The surface we are looking at belongs to a fimbrial protein from Citrobacter. It is a patch of strands and loops, where acidic side chains lie among tyrosines, methionines and small polar residues. Covering it is a minibinder of 69 residues, which presents two helices and the loop between them.

Here is the target: MNKLIALLLSGLVWGNSACAADTLEYDFTGRVTETTCKVELYDMNGSSATSITGVFKRDAMPAIGDIVWTYAGGMYSNAFYFRVTCPSGNTMTEVTGKISTSQEVDAATMALKNMNDSTNQFGIVLKDTDQNKMIDFSTVENTQSFTQQGDTRVADFNFDVGIVRYGESVGYGYVASSIVFSATFQ

And here is the starting binder: GDDELRAAYRARLEATKKRSRELRKSADPEDRARAKRLGAQAKAISEFLQLPGDERDPEALEEKLRALQ

A model of the two together, with the target as the first chain:
């Protein structure tokens, strides 16, 4: 929540021509079923993070259902990945990643609804870029084989982040959401 | 025009992201280092695409991309 206040101030320096200031942030929780493995969030530069932040702008109000995939903000692009890292001695060959949430999802757009302000109906969508599938936060899974890197084995799960308008009510502010990434092993 | 320029750089952005993802999986450390440089290139292209049209300078972007090779 404190990071959302800072992102709002950063959004103000953009000098946007849009109808509303659009700043996003989401947090994640990594969950793995194998205690010797870990999951970490990375931006496309390979820098690890505990959240993804960004600002987008648009010249006009998007229609309900229109997704904006391009934005800037600090060190982030519209892409990120989760990396599952295990010791090289484990015997599991594959890992299945799944994104879920405890937040409300708009079924028509697959958007995480704005947990910061329910009257500002912009939400966050994710696309699994390994499979080119929109994340529905319930059924979409991605199974990856480990690759060897030194003394570890890794598997990456790649995503694009988008902003979508899911309702009629819009305003100034920021969009906030949270997700859980779960890894299970075979 | 500007629409065509943006479309070309969006396609390059997606190809760069894809190549970065592929090289990240390599056992070869040099390939993984190249993946990080491609990630930095992708970020630069994404930031360029968000600039207003009169602020988009393709020559400056290409110089930056060469520096990130």
């Amino acid at each position: 929540m404190n990071k959302l206040i800072a992102l709002l101030l950063s959004g103000l320096v953009w000098g946007n021509s849009a109808c509303a200031a659009d700043t996003l942030e989401y947090d994640f929780t990594g969950r793995v079923t194998e205690t010797t493995c870990k999951v970490e969030l990375y931006d496309m530069n390979g820098s690890s993070a505990t959240s993804i932040t960004g600002v987008f702008k648009r010249d006009a109000m998007p229609a309900i259902g229109d997704i904006v995939w391009t934005y800037a903000g600090g060190m982030y692009s519209n892409a990120f990945y989760f990396r599952v890292t295990c010791p090289s001695g484990n015997t599991m060959t594959e890992v299945t990643g799944k994104i879920s949430t405890s937040q409300e999802v708009d079924a028509a757009t697959m958007a995480l609804k704005n947990m910061n302000d329910s009257t500002n109906q912009f939400g966050i969508v994710l696309k699994d870029t390994d499979q080119n599938k929109m994340i529905d936060f319930s059924t979409v899974e991605n199974t990856q084989s480990f690759t060897q890197q030194g003394d570890t084995r890794v598997a990456d799960f790649n995503f694009d982040v988008g902003i979508v308008r899911y309702g009629e009510s819009v305003g100034y502010g920021y969009v906030a959401s949270s997700i859980v990434f779960s890894a299970t092993f075979q | 025009g500007d629409d065509e320029l943006r479309a070309a750089y969006r396609a390059r952005l997606e190809a760069t992201k894809k190549r970065s993802r592929e090289l990240r999986k390599s056992a070869d450390p040099e390939d993984r280092a190249r993946a990080k440089r491609l990630g930095a290139q992708a970020k630069a292209i994404s930031e360029f695409l968000q600039l207003p049209g009169d602020e988009r300078d393709p020559e400056a972007l290409e110089e930056k991309l060469r520096a990130l090779q």

Nothing here is measured; every structure and every effect on binding is a prediction.

On the binder's first helix, K17 and R24 form salt bridges with the target's D160 and D156, while R21 rests against the target's N158. The second helix reaches the target's loops around N45 and T70 to Y76. Each trial is compared with the best design so far, which we call the parent sequence.

## Trial 1: Q50E

We begin on the second helix, where Q50 lies against the target's T70, Y71 and A72 and hydrogen bonds to the backbone of the last two. The predicted effect of Q50E on binding is negative, so we keep glutamine.

Glutamate gains a hydrogen bond to the target's T70 but loses those backbone bonds, and binder K43 leaves the target's M75. A likely reason is that an amide can donate hydrogen bonds to backbone carbonyls, while a carboxylate cannot.

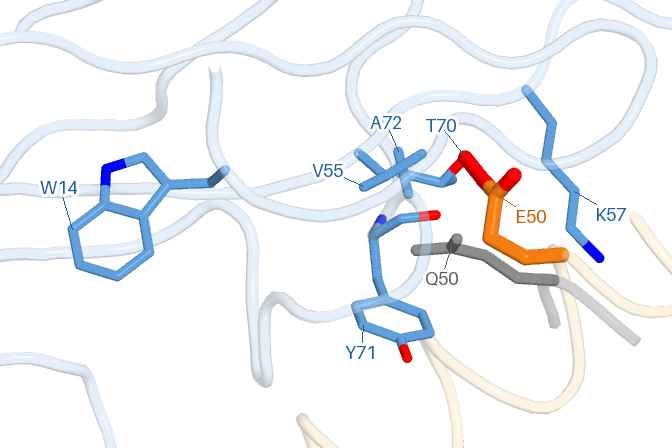
Q50E beside the target's T70, Y71 and A72, with the old side chain gray, the new one orange and target residues blue. Throughout, dashed lines are the polar contacts of just the one model drawn; the text goes by what most predictions agree on, which may be fewer bonds.

## Trial 2: R32L+K36T

On the same helix, R32 leans on the target's Q149, and K36 grazes its N45. For binding, this pair is predicted to be favorable, and it enters the parent sequence.

Both new residues keep the old partners. Elsewhere, binder R24 now sits near the target's R83, a like charge, and binder K43 loses its packing against M75. These contacts do not explain the gain, and neither mutation can take the credit alone.

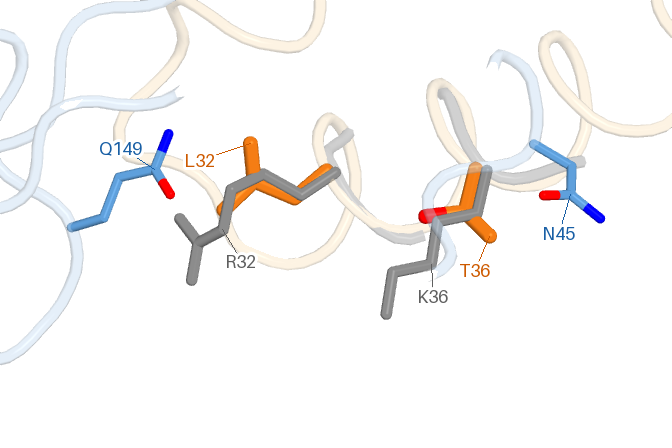
R32L+K36T with the target's N45 and Q149.

## Trial 3: R21K+S26T

R21, on the first helix, rests on the target's N158, and S26, in the loop, makes a backbone hydrogen bond to the target's Q149. If R21K+S26T goes ahead, the parent sequence is expected to remain the better binder by far.

Lysine still meets N158 and adds a bond to the target's T129 backbone, but threonine loses the bond to Q149. Perhaps its branched side chain distorts the loop, though either mutation could be responsible.

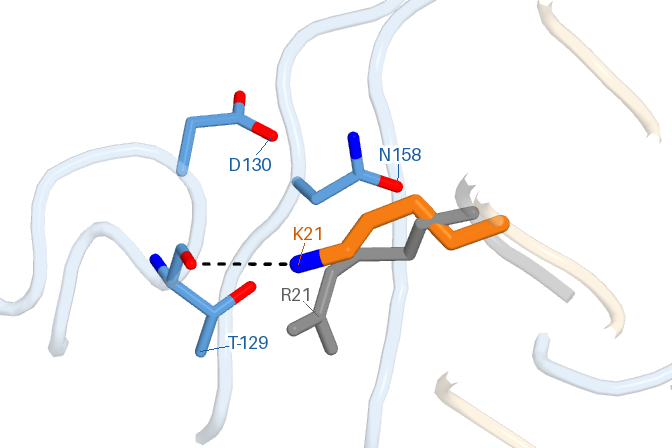
R21K with the target's T129, D130 and N158.

## Trial 4: P52Y

P52 sits in a loop beyond the second helix, with no lasting target contact. The prediction flags P52Y for a possible affinity loss, and proline stays.

Tyrosine finds no steady partner either, but the binder shifts, and its Q50 stops packing against the target's Y71. Proline's rigidity may help position the neighboring helix end.

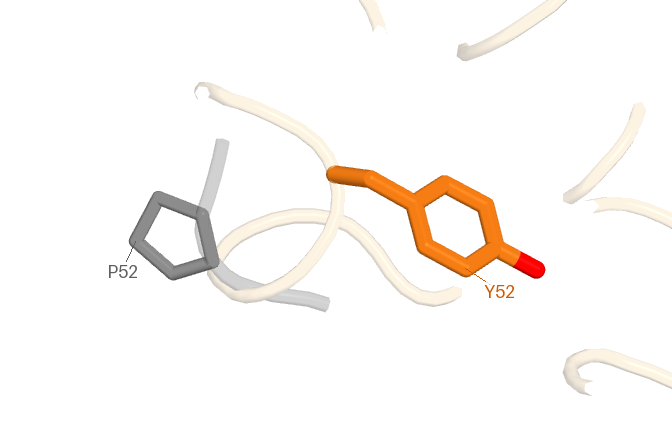
P52Y, with the old binder laid onto the new pose and no target residue near enough to draw.

## Trial 5: R21K+K25H

Back on the first helix, R21 touches the target's N158, and the backbone of K25 bonds to the target's T147. With R21K+K25H under evaluation, the result is a far looser predicted binder than the parent sequence.

This variant cannot be placed on the target with confidence, so we have no contacts to read. R21K now appears in two large losses, which makes it suspect without isolating it.

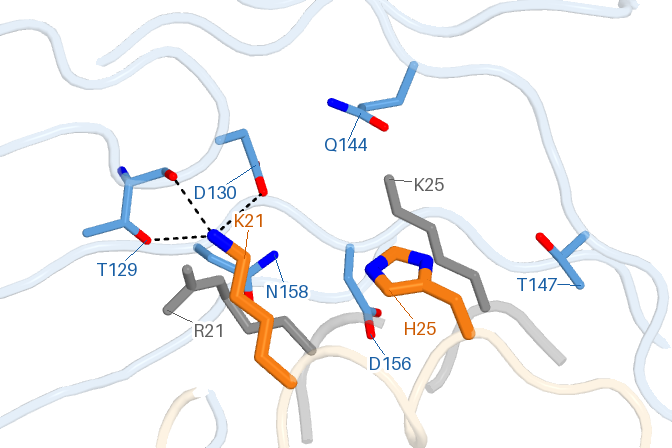
R21K+K25H with the target's D130, T147, D156 and N158.

## Trial 6: E14I+L51A

E14, on the first helix, lies near the target's D160, acid beside acid, while loop residue L51 has no regular partner. The computed effect of E14I+L51A is strongly negative, and we keep neither.

Neither replacement holds a target contact. Removing a repulsion ought to help, so the interface offers no explanation. Shortening L51 might disturb the binder's own packing.

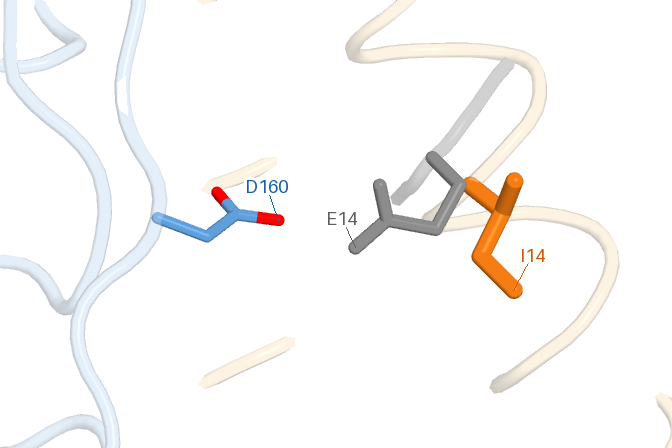
E14I with the target's D160.

## Trial 7: S26N+L32R

Both binder positions meet the target's Q149, S26 through its backbone and L32 through packing. The modelled verdict on this pair is unfavorable, so the parent sequence stands.

The restored arginine packs and hydrogen bonds with Q149, but asparagine only brushes the target's T147 and Q149. The new bond may not repay the loss of the loop's backbone bond.

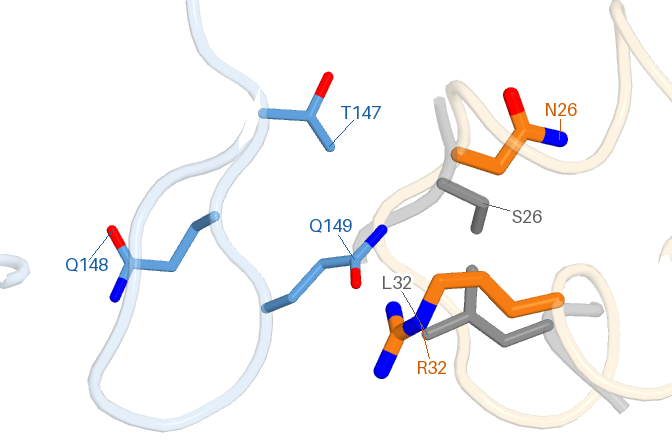
S26N+L32R with the target's T147, Q148 and Q149.

## Trial 8: R10A+R24H

On the first helix, R10 has no steady partner, whereas R24 engages the target's Y81, Q149, D156 and N158. If we make R10A+R24H, the parent sequence is predicted to bind far better than the variant.

No reliable placement emerges. Histidine is shorter than arginine and mostly uncharged, so losing the salt bridge to D156 is a plausible cause, although R10A may contribute.

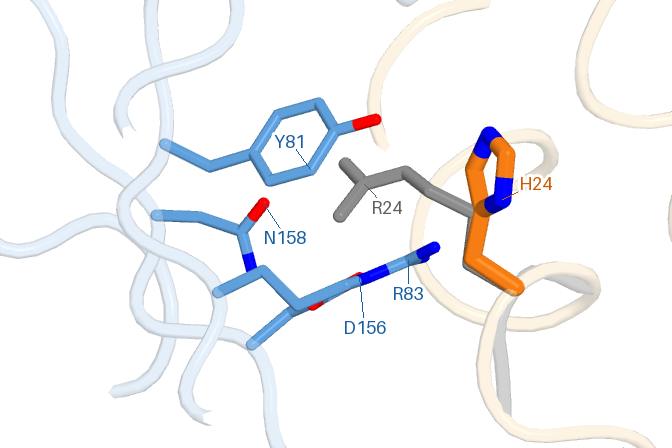
R24H laid onto the earlier pose, with the target's Y81, R83, D156 and N158.

## Trial 9: A27L+E47Q

In the loop, A27 skims the target's T147 and Q148, while E47 on the second helix holds no target contact. A27L+E47Q is flagged for a possible large loss of predicted affinity, and we leave it behind.

Leucine settles against Q148, and glutamine just reaches the target's G74, but binder K25 loses its backbone bond to T147. The added packing may pull the loop out of position.

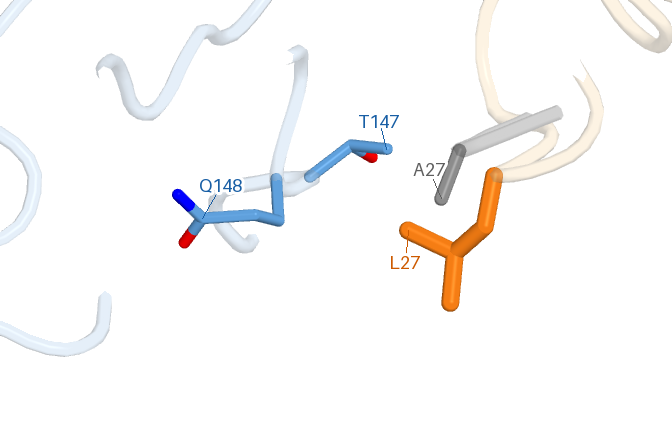
A27L with the target's T147 and Q148.

## Trial 10: E14Q+K43R

Binder E14 faces the target's D160, and K43, on the second helix, now only brushes the target's M44, N45 and M75. Here we evaluate E14Q+K43R, and the modelled binder is looser than the parent sequence.

Glutamine lightly touches the target's Y71 and D160. Arginine packs against M44 and N45 and bonds to the target's G74 backbone, while binder K17 loses M44. One contact may simply be displacing a more useful one.

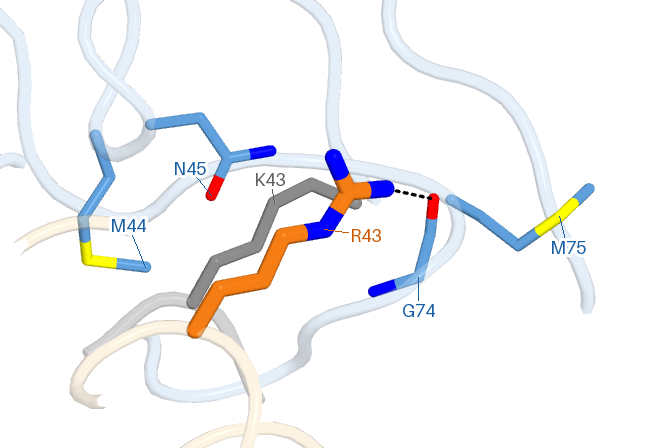
K43R with the target's M44, N45, G74 and M75.

## Trial 11: R21T+L32Q

Binder R21 and L32 rest on the target's N158 and Q149, respectively. The expected effect of R21T+L32Q on binding is strongly negative, so both are dropped.

Threonine hardly reaches N158. Glutamine hydrogen bonds to Q149, but binder R24 loses its own backbone bond there. Taken with the lysine variants, this suggests that position 21 benefits from arginine's long reach and flat charged tip.

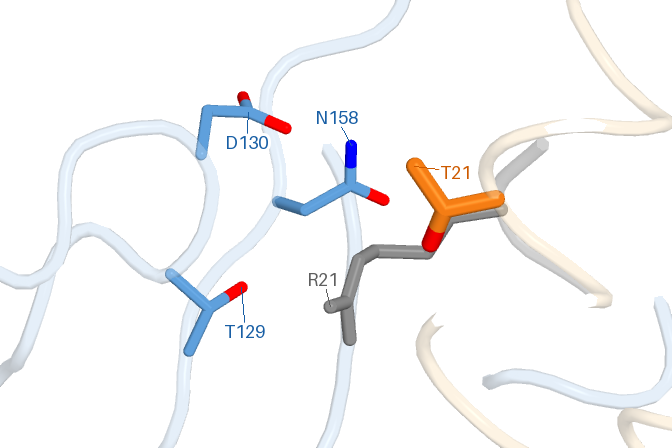
R21T with the target's T129, D130 and N158.

## Trial 12: K25P+L32R

K25 ends the first helix with a backbone bond to the target's T147, and L32 lies on the target's Q149. Against this target, the pair is computed to be highly unfavorable, and we move on without it.

Arginine keeps the packing, while the backbone bond from position 25 switches to Q149. Proline restricts the backbone and may reshape the entry to the loop.

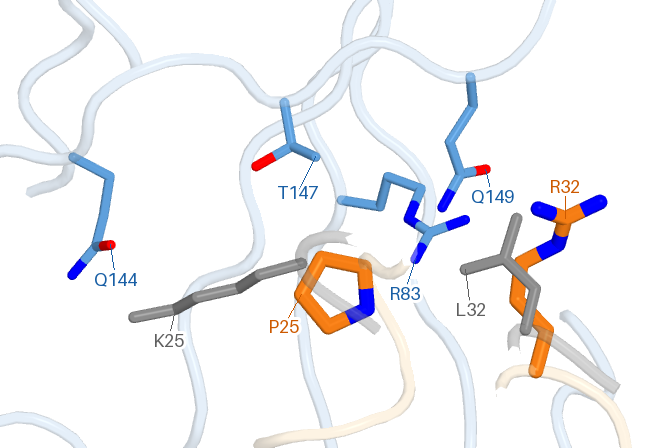
K25P+L32R with the target's R83, Q144, T147 and Q149.

## Trial 13: S46L

S46, on the second helix, only just reaches the target's S77 and N78. If S46L goes ahead, the parent sequence is predicted to be outperformed, so we carry leucine forward.

It packs against the target's M44, T70, S77 and N78. This single mutation earns the credit, probably because a larger nonpolar side chain fills space between the loops that serine leaves open.

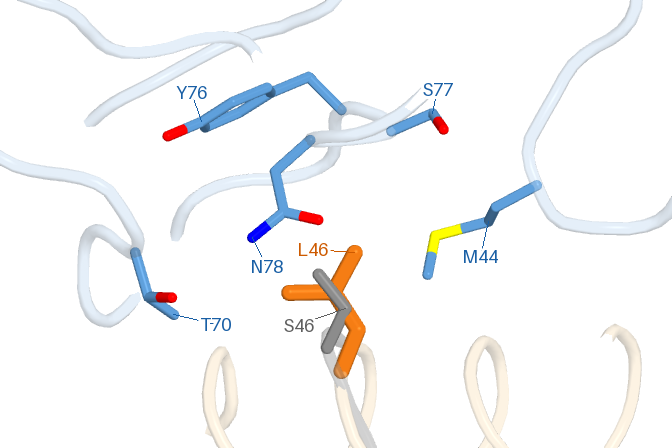
S46L with the target's M44, T70, S77 and N78.

## Trial 14: K43M+L46I

Binder K43 now rests on the target's M44, one helical turn from L46 in its niche between the loops. The flag on K43M+L46I is a possible loss of computed affinity, and the parent sequence holds.

Methionine keeps M44, and binder A42 joins it, but isoleucine retains only the target's S77. Branching closer to the backbone seems to fit the niche less well, though losing the lysine may matter too.

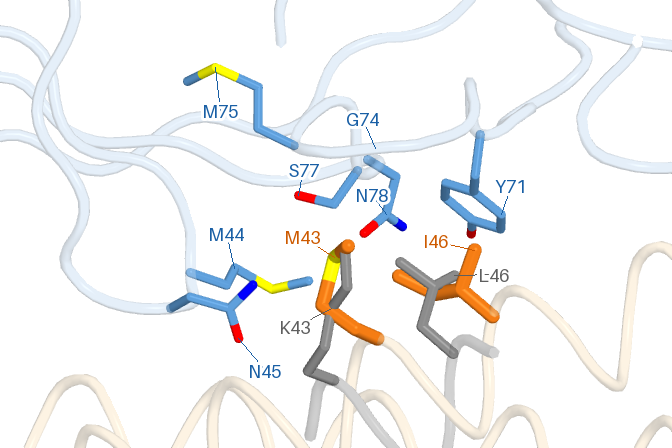
K43M+L46I with the target's M44, N45, S77 and N78.

## Trial 15: K17T+L32T

On the first helix, K17 lies along the target's M44 and pairs with its D160, while binder L32 covers Q149. It is K17T+L32T we are judging, and the predicted binder is far looser than the parent sequence.

The salt bridge disappears and the binder shifts. Its T17 and E14 now meet the target's Y71, L46 leaves M44, and T32 scarcely reaches Q149. The lysine probably helps hold the whole interface in register.

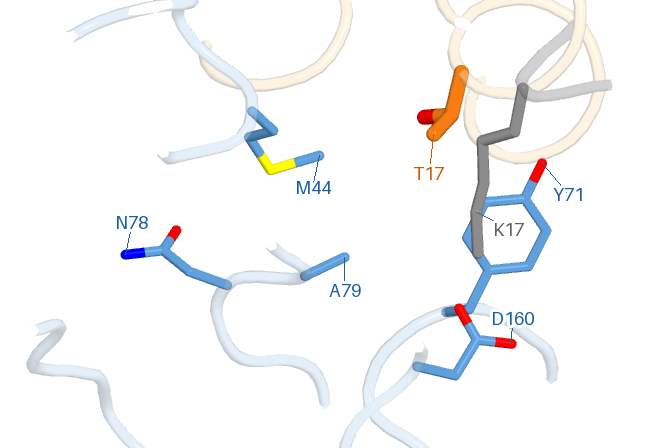
K17T with the target's M44, Y71, N78 and D160.

## Trial 16: K25R+A27R

Binder K25 holds the target's T147 through its backbone, and A27 grazes the target's T147 and Q148. The predicted effect of K25R+A27R is positive, and both join the parent sequence.

R25 keeps that backbone bond and adds a salt bridge to the target's D130, with hydrogen bonds to its Q144 and D156 backbone. R27 lies against T147, and binder K43 gains a bond to the target's S77. The network around R25 looks the likelier cause, but the two mutations are not separated.

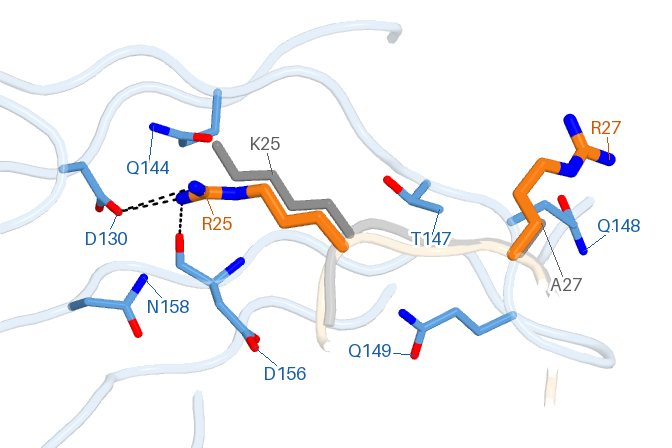
K25R+A27R with the target's D130, Q144, T147 and D156.

## Trial 17: R24A+L46A

Binder R24 works among the target's Y81, Q149, D156 and N158, and L46 among its M44, T70, S77 and N78. For binding, R24A+L46A is modelled as highly unfavorable, and we keep the parent sequence.

There is no trustworthy bound arrangement to inspect. Cutting both side chains to a methyl group presumably removes an anchor from each helix.

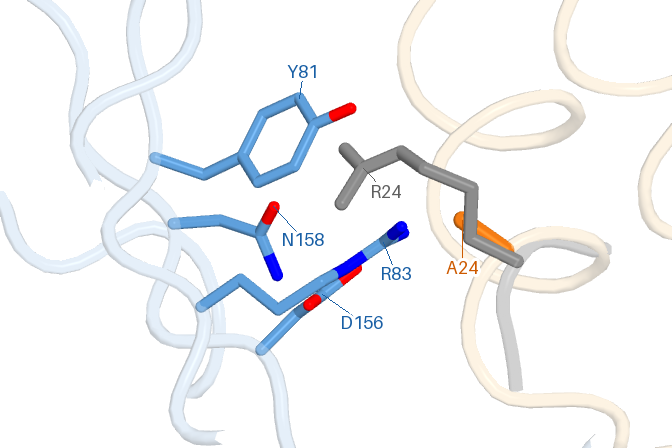
R24A laid onto the earlier pose, with the target's Y81, R83, D156 and N158.

## What the target wants

Our best design carries K25R+A27R+R32L+K36T+S46L. It is predicted to bind far better than the start, with a confidently modelled interface.

Here is its sequence: GDDELRAAYRARLEATKKRSRELRRSRDPEDLARATRLGAQAKAILEFLQLPGDERDPEALEEKLRALQ

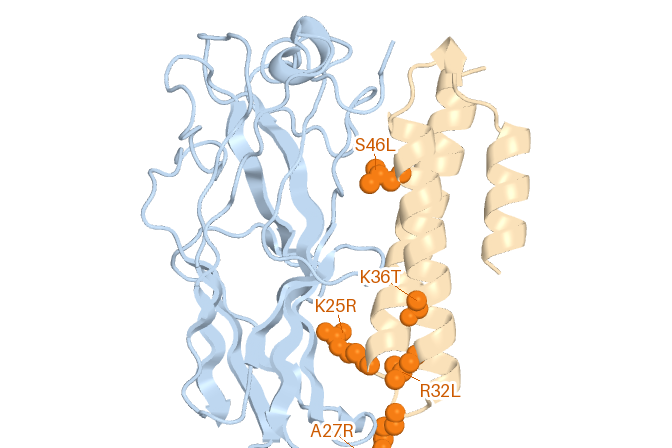
The final complex, with the target pale blue, the binder pale orange and side chains that differ from the start as orange spheres.

So what do the predictions favor? On the first helix, they favor long, positive side chains: K17, R24 and R25 pair with the target's D160, D156 and D130, and R21 rests on its N158. Around the loop, they favor serine at 26, arginine at 27 and leucine at 32, along the target's T147 to Q149. Farther along the second helix, they favor leucine at 46, between the target's loops, and a hydrogen bond donor such as glutamine at 50, facing the target's backbone. Those last two preferences, and proline at 52, rest on single mutations; the others are inferred from pairs.

The predictions argue against shortening the basic anchors, placing an acid at 50, or disturbing the backbone bonds at 25 and 26. They favor new contacts that leave those anchors and backbone bonds in place.